Reshaping a nanobody against a bacterial MaoC-like protein

The target is a bacterial MaoC-like protein: MRHYSYESLEPGMKESFQRTVTEEMMELFYRISGDNNPMHMEGGIAKSKGFSGRLVYGMLTASFYSTLVGVYLPGEKCILQELDTSFHKPVYIGDQLLITGTVREKDELFRRVRISAVIRNQRGERVSKAAITVGFYE

The starting nanobody, numbered sequentially like the target, is: EVQLVESGGGLVQPGRSLTLSCAASGSTFINDLRGWYRQAPGKQRELVAAIGTGFIGYADSVKGRFTISRDNAKNSIYLQMNSLRPEDTALYYCARLPDTDSEKDYWGQGTQVTVSS

The two are predicted to dock like this:
């Protein structure tokens, strides 16, 4: 758990972490969201649509941006205020994701920090990107 | 101009060790995420290890056997490969891993590691 204060953050600061997407994560996300689209289900339609297996939920992949800001950059002291994300490549169960965030700018008037983020799979391909705004309650 | 040059590959017996080096020129990458990838015959390229500010990560298949390190003074990263196995045989690439999609990926030419009796 990181503890960056607003004052200690500087543009160009980076944090990274890894996550492997598991079948258990898929089941938990289904139970949380209620998203039963056949593209995500075992025995569903993903292979008939040309994919190599069940697609991981885009929002499951995006949940790692919550980990990025809440644990790593800036960590404990922030409140996630905005997330703008896009998805560029399919993610599959077993993919080893590398999540990296970078401080881009600080807004002194509102004590907000803008963070850019990229998620890469184990082949080095970018699967998602995000622009994130965090505020500070202190 | 950014260039990444790998060295240290070779033919080794199973159970032996080898150290790969990657020197970068043309720019300093102190804060950037850098890594080693490998590609075996008939397989897709895969991450082996990555290093950034306060971060080190490994593929599960090499964890406990391989160690990534960095020497900022030499603008270099290293991969110490211990307890080598035949399945570690691959072309090993050094990479700079950009943190935005507006930045260019930088890849070395690769260095061959062959683990065989």
């Amino acid at each position: 758990m990181r503890h960056y204060s607003y004052e200690s953050l500087e543009p160009g600061m980076k944090e990274s972490f890894q996550r492997t997407v598991t079948e258990e994560m898929m089941e938990l996300f289904y139970r949380i969201s209620g998203d039963n689209n056949p593209m995500h289900m075992e025995g569903g339609i993903a292979k008939s649509k040309g994919f190599s297996g069940r697609l991981v939920y885009g929002m499951l992949t995006a949940s790692f941006y919550s980990t990025l800001v809440g644990v790593y950059l800036p960590g404990e002291k922030c409140i996630l205020q905005e997330l703008d994300t896009s998805f560029h490549k399919p993610v599959y169960i077993g993919d080893q994701l590398l999540i990296t965030g970078t401080v881009r700018e600080k807004d002194e008037l509102f004590r907000r920090v803008r963070i850019s983020a990229v998620i890469r799979n184990q082949r080095g391909e970018r699967v998602s990107k995000a622009a994130i705004t965090v505020g500070f309650y202190e | 101009e950014v260039q990444l040059v790998e060295s240290g590959g070779g033919l080794v017996q199973p159970g032996r060790s080898l150290t790969l080096s990657c020197a970068a020129s043309g720019s300093t990458f102190i804060n950037d995420l850098r890594g080693w990838y490998r590609q075996a015959p008939g397989k897709q390229r895969e991450l082996v290890a990555a290093i950034g500010t306060g971060f080190i990560g490994y593929a599960d298949s090499v964890k406990g056997r391989f160690t990534i390190s960095r020497d900022n003074a030499k603008n270099s990263i290293y991969l110490q490969m211990n307890s080598l196995r035949p399945e570690d045989t691959a072309l090993y690439y050094c990479a700079r891993l950009p943190d935005t999609d507006s930045e260019k990926d930088y890849w070395g030419q690769g260095t061959q590691v062959t683990v065989s009796s």

All structures and binding effects here are computed predictions, so experiments could tell a different story.

What does Asn31→Asp/Gly57→Arg/Glu103→Pro, spanning the binder's three CDR loops, do? Prediction: the candidate ranks far lower. Originally, Asn31 rests against target Lys14, Gly57 grazes target Gln18, and Glu103 makes a backbone hydrogen bond to target Arg126. Afterwards the binder cannot be placed reliably, and no single substitution can be blamed.

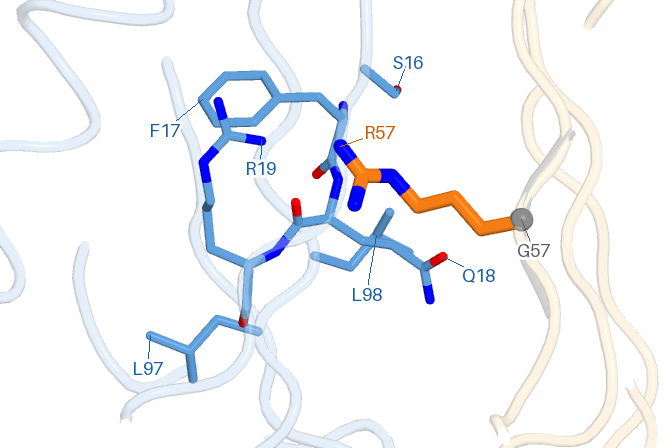
Gly57→Arg, overlaid on the earlier pose near target Gln18 and Leu98, with the old side chain gray, the new one orange and target residues blue. Here and below, any dashes link polar atoms that lie close in one sampled model; the text follows the consensus of the predictions, so the two can differ.

How does Ala59→Val in the binder's CDR2 fare? Prediction: the modelled interaction gets weaker. Both alanine and the branched valine only brush target Gln96, so the contacts do not explain the loss.

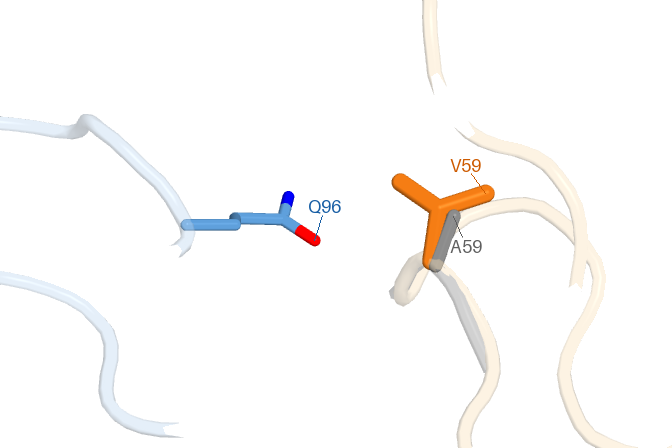
Ala59→Val beside target Gln96.

What about Leu33→Thr in CDR1? Prediction: it is expected to hurt. Leucine lies against target Leu98, whereas threonine hardly reaches that residue or target Ser16 and Thr100. The loss of hydrophobic contact probably outweighs a new backbone hydrogen bond from binder Tyr58 to target Gln96.

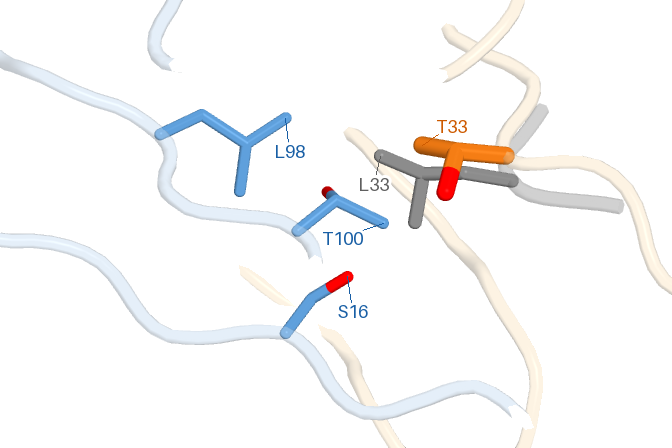
Leu33→Thr with target Ser16, Leu98 and Thr100.

What happens with Asp105→Asn in CDR3? Prediction: the modelled interface deteriorates. Aspartate forms salt bridges with target Arg120 and Arg126, while the neutral amide only hydrogen bonds to Arg120. The side chains are similar in shape, so charge seems to be what matters. A new salt bridge between binder Asp32 and target Lys14 does not compensate.

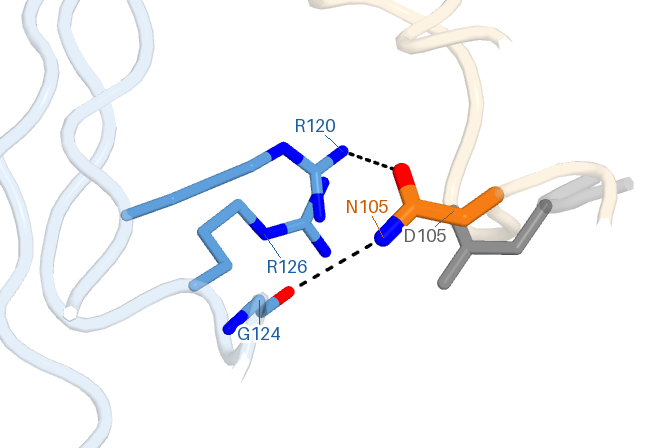
Asp105→Asn with target Arg120 and Arg126.

How does Phe55→Trp in CDR2 compare? Prediction: it ranks lower. Both rings cover the target's strand residues Ser16, Phe17, Gln18 and Leu98. The larger ring may fit less comfortably, but the contacts show no clear cause.

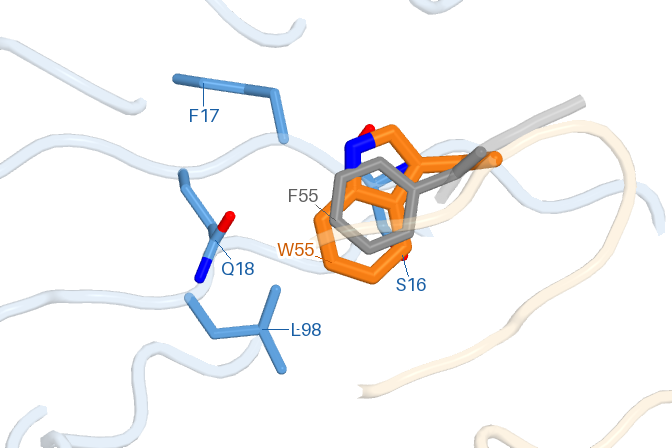
Phe55→Trp with target Ser16, Phe17, Gln18 and Leu98.

What does Leu97→Phe/Asp101→Tyr/Glu103→Tyr do to CDR3? Prediction: the combination is damaging in the model. Phe97 makes fuller contact with target Arg120, and Tyr101 leans on target Arg104 and Ser116. However, Asp101's salt bridge to target Lys129 disappears, as do the backbone hydrogen bonds from positions 101 and 103 to target Arg126. Binder Pro98 and Asp99 also lose polar contacts. Despite some gains in CDR1, the rings may cost too much of CDR3's polar network.

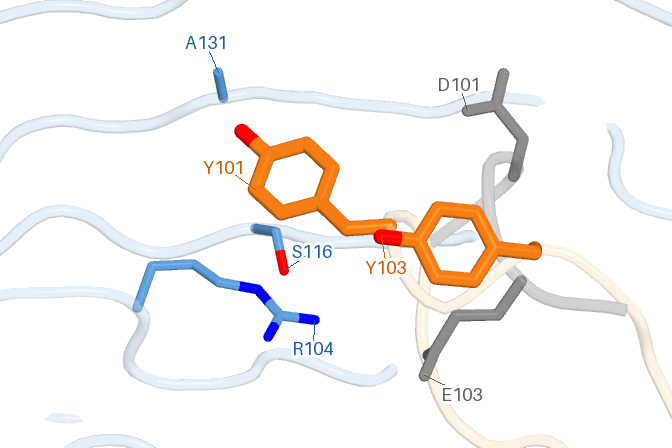
Asp101→Tyr/Glu103→Tyr near target Arg104 and Ser116, with the old binder overlaid on the new pose.

What comes of applying Gly52→Leu/Thr100→Glu/Glu103→Asn to the starting nanobody? Prediction: the modelled interaction gets stronger, making this the best design so far. In CDR2, Leu52 reaches target Lys14 and Glu15, where glycine had no lasting contact. In CDR3, Glu100 keeps the backbone hydrogen bond to target Arg126 and adds a salt bridge to target Arg104, while position 103 loosens its hold on Arg126. Added packing and charge pairing are both plausible causes, but their effects cannot be separated.

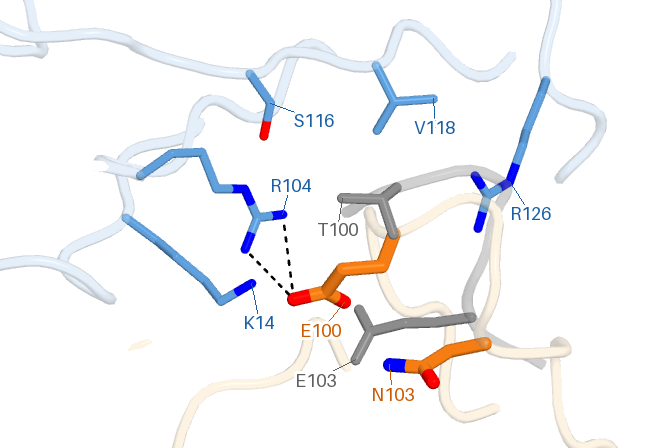
Thr100→Glu/Glu103→Asn with target Lys14, Arg104 and Arg126.

On that new background, what does Pro98→Gly in CDR3 do? Prediction: it is expected to help, and is carried forward. Either residue makes backbone hydrogen bonds to target Arg120 and Arg126, so the differences lie elsewhere. Binder Asp99 gains a backbone bond to Arg126, Glu100 trades its salt bridge for contact with target Ser116 and Lys129, and binder Leu33 slips off target Leu98. Glycine's flexibility may let the loop settle more comfortably.

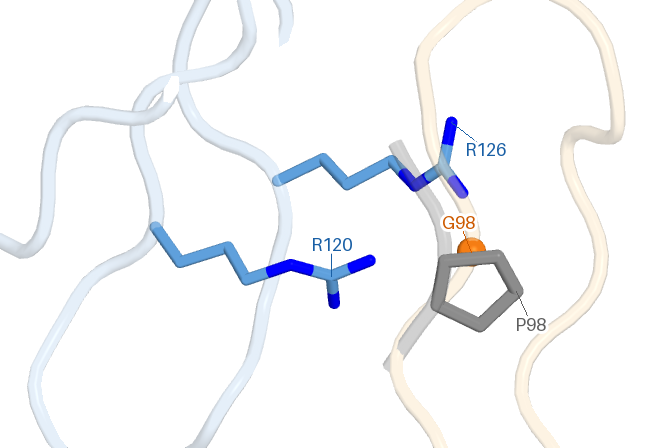
Pro98→Gly with target Arg120 and Arg126.

And Asp99→Thr, next along the loop? Prediction: the candidate ranks higher and becomes the best design so far. Aspartate's salt bridges to target Lys14 and Arg104 go, along with its backbone bond to target Arg126. Threonine instead nestles against target Lys14 and Thr100 and hydrogen bonds to target Thr102. Binder Glu100 regains its Arg104 salt bridge, and binder Asn31 gains a backbone bond to Lys14. A methyl and a hydroxyl apparently suit these target threonines better than a charge does.

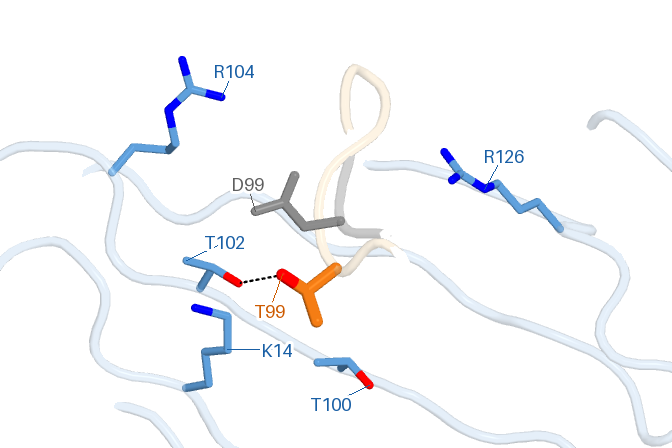
Asp99→Thr with target Lys14, Thr100, Thr102 and Arg104.

What is the effect of Phe55→Ser in CDR2? Prediction: the modelled interface deteriorates sharply. Serine only skims target Arg2, Glu15 and Ser16, giving up the ring's broad contact with Ser16, Phe17, Gln18 and Leu98. A small polar side chain probably cannot cover this patch.

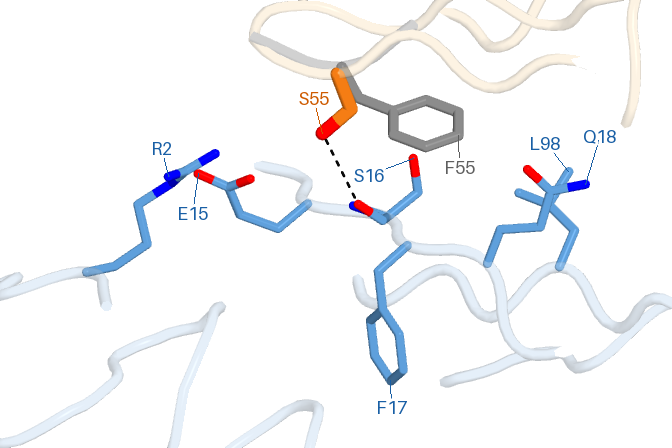
Phe55→Ser with target Arg2, Glu15, Ser16, Gln18 and Leu98.

How about Phe55→Leu? Prediction: the modelled interaction gets weaker. Leucine is hydrophobic, yet holds no stable contact with the patch, although binder Leu33 and Ala50 now meet target Leu98 and binder Ile56 meets target Ser16. Taken with tryptophan and serine, this suggests that phenylalanine's size and flat shape both matter.

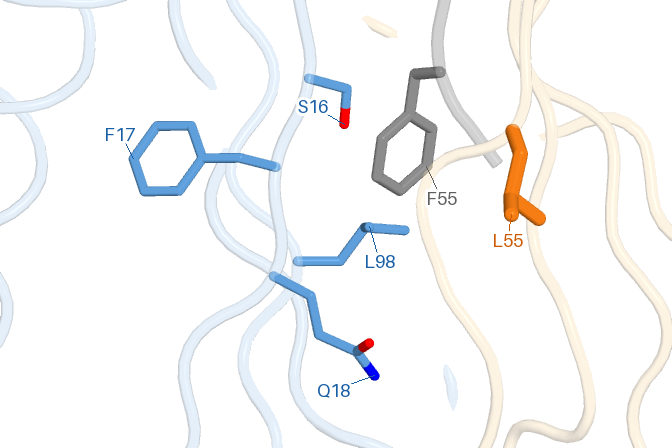
Phe55→Leu with target Ser16, Phe17, Gln18 and Leu98.

Where does Asn31→Tyr in CDR1 land? Prediction: it ranks lower than the best design so far. The backbone hydrogen bond to target Lys14 gives way to a glancing contact, perhaps because the bulky ring shifts the loop.

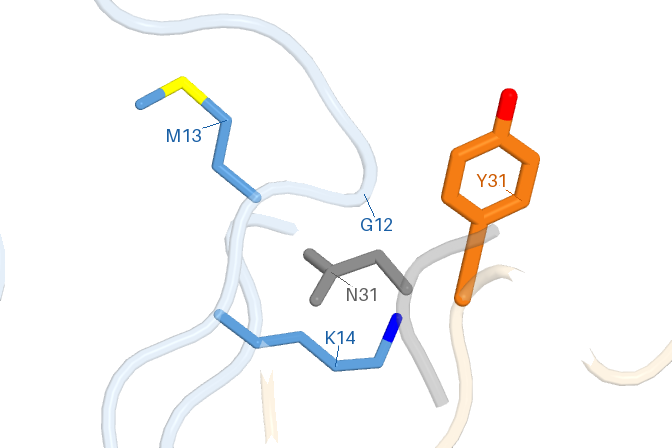
Asn31→Tyr with target Gly12, Met13 and Lys14.

What follows from Asp101→Pro in CDR3? Prediction: it is tolerated, ranking about the same, and is not adopted. Proline gives up the salt bridge to target Lys129 but still lies against it, adds contact with target Val118 and keeps the backbone bond to target Arg126, although binder Glu100 loses its own. Nonpolar contact may offset these losses.

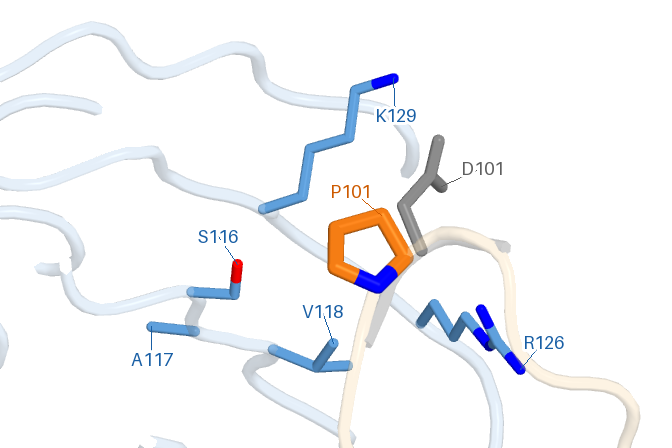
Asp101→Pro with target Val118, Arg126 and Lys129.

And Asp101→Arg? Prediction: it is expected to hurt badly. The links to target Arg126 and Lys129 vanish, and the new positive charge sits close to target Arg104. Since neutral proline is tolerated, repulsion from this basic surface is a likely contributor.

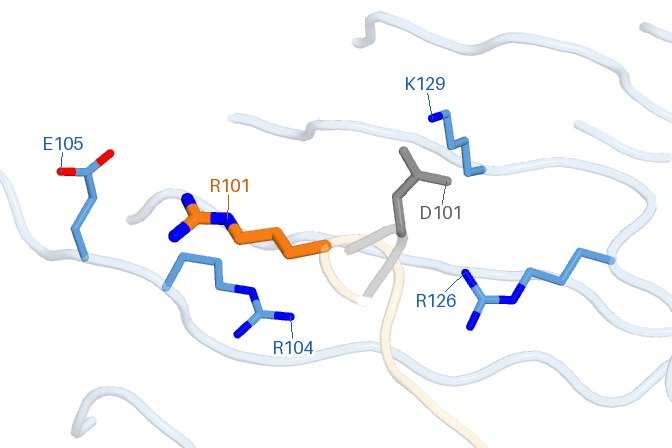
Asp101→Arg with target Arg104, Arg126 and Lys129.

How does Ala59→Thr in CDR2 do? Prediction: the ranking is essentially unchanged, so alanine stays. Threonine turns a faint contact with target Gln96 into a hydrogen bond, and binder Leu33 again meets target Leu98. The hydroxyl may explain why threonine is tolerated where the similarly shaped valine is not, though their backgrounds differ.

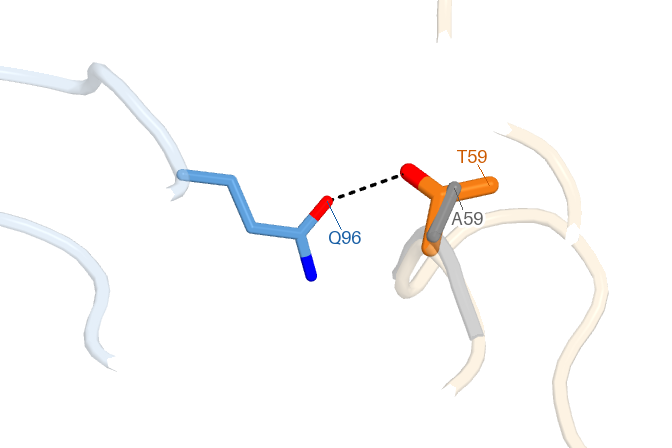
Ala59→Thr beside target Gln96.

What does Gly57→Leu in the same loop do? Prediction: the modelled interaction gets weaker. Leucine presses against target Gln18, which glycine only grazes, but binder Phe55 loses its own contact there. Binder Leu52 also leaves target Glu15, and binder Asn31 loses its bond to target Lys14. The added bulk seems to disturb more than it contributes.

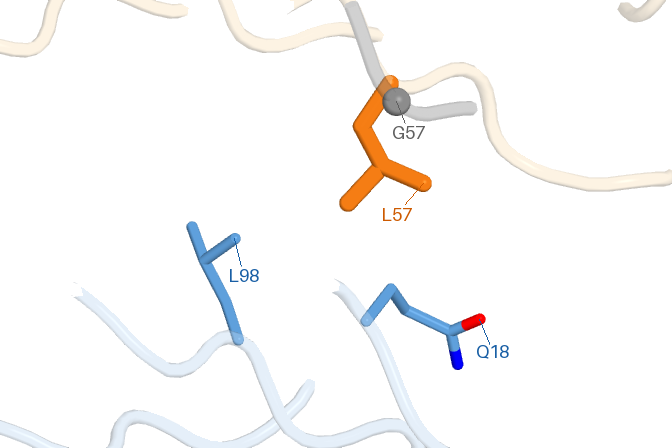
Gly57→Leu with target Gln18 and Leu98.

The best design overall carries Gly52→Leu/Pro98→Gly/Asp99→Thr/Thr100→Glu/Glu103→Asn. It ranks far higher than the starting nanobody, and its interface is predicted with confidence.

Its sequence is: EVQLVESGGGLVQPGRSLTLSCAASGSTFINDLRGWYRQAPGKQRELVAAILTGFIGYADSVKGRFTISRDNAKNSIYLQMNSLRPEDTALYYCARLGTEDSNKDYWGQGTQVTVSS

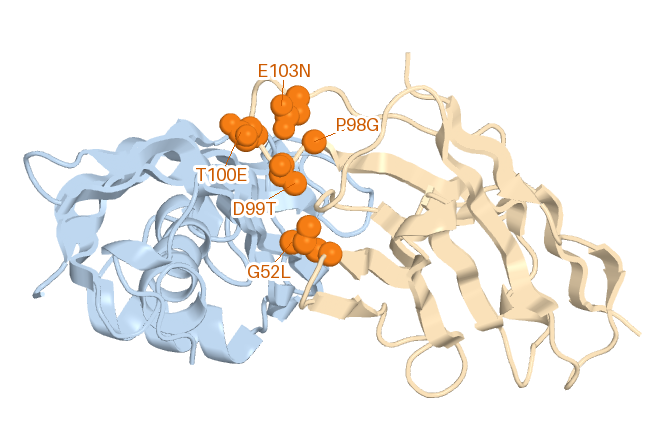
The final complex, with the target pale blue, the binder pale orange and side chains that differ from the start as orange spheres.

The predictions favor a CDR3 that meets the target's basic surface with well-placed acids: Glu100 facing target Arg104, Asp101 facing target Lys129, and Asp105 pairing with target Arg120 and Arg126. Not every position needs a charge, since proline can stand in at 101 and threonine is preferred at 99. Glycine is favored over proline at 98, in a loop whose backbone hydrogen bonds to target Arg120 and Arg126.

Elsewhere, they favor the binder's Phe55 over the target's strands, with Leu52 against target Lys14 and Glu15, and with binder Asn31, Leu33 and Gly57 retained. The binder's framework residues Tyr37, Gln44, Arg45 and Leu47 hold the target's Gln122 to Gly124 loop, though no candidate varies them. The changes to avoid in the binder are a positive charge at 101, a neutral amide at 105, a smaller or larger side chain at 55, added bulk at 31 or 57, valine at 59, and several new aromatic rings at once in CDR3.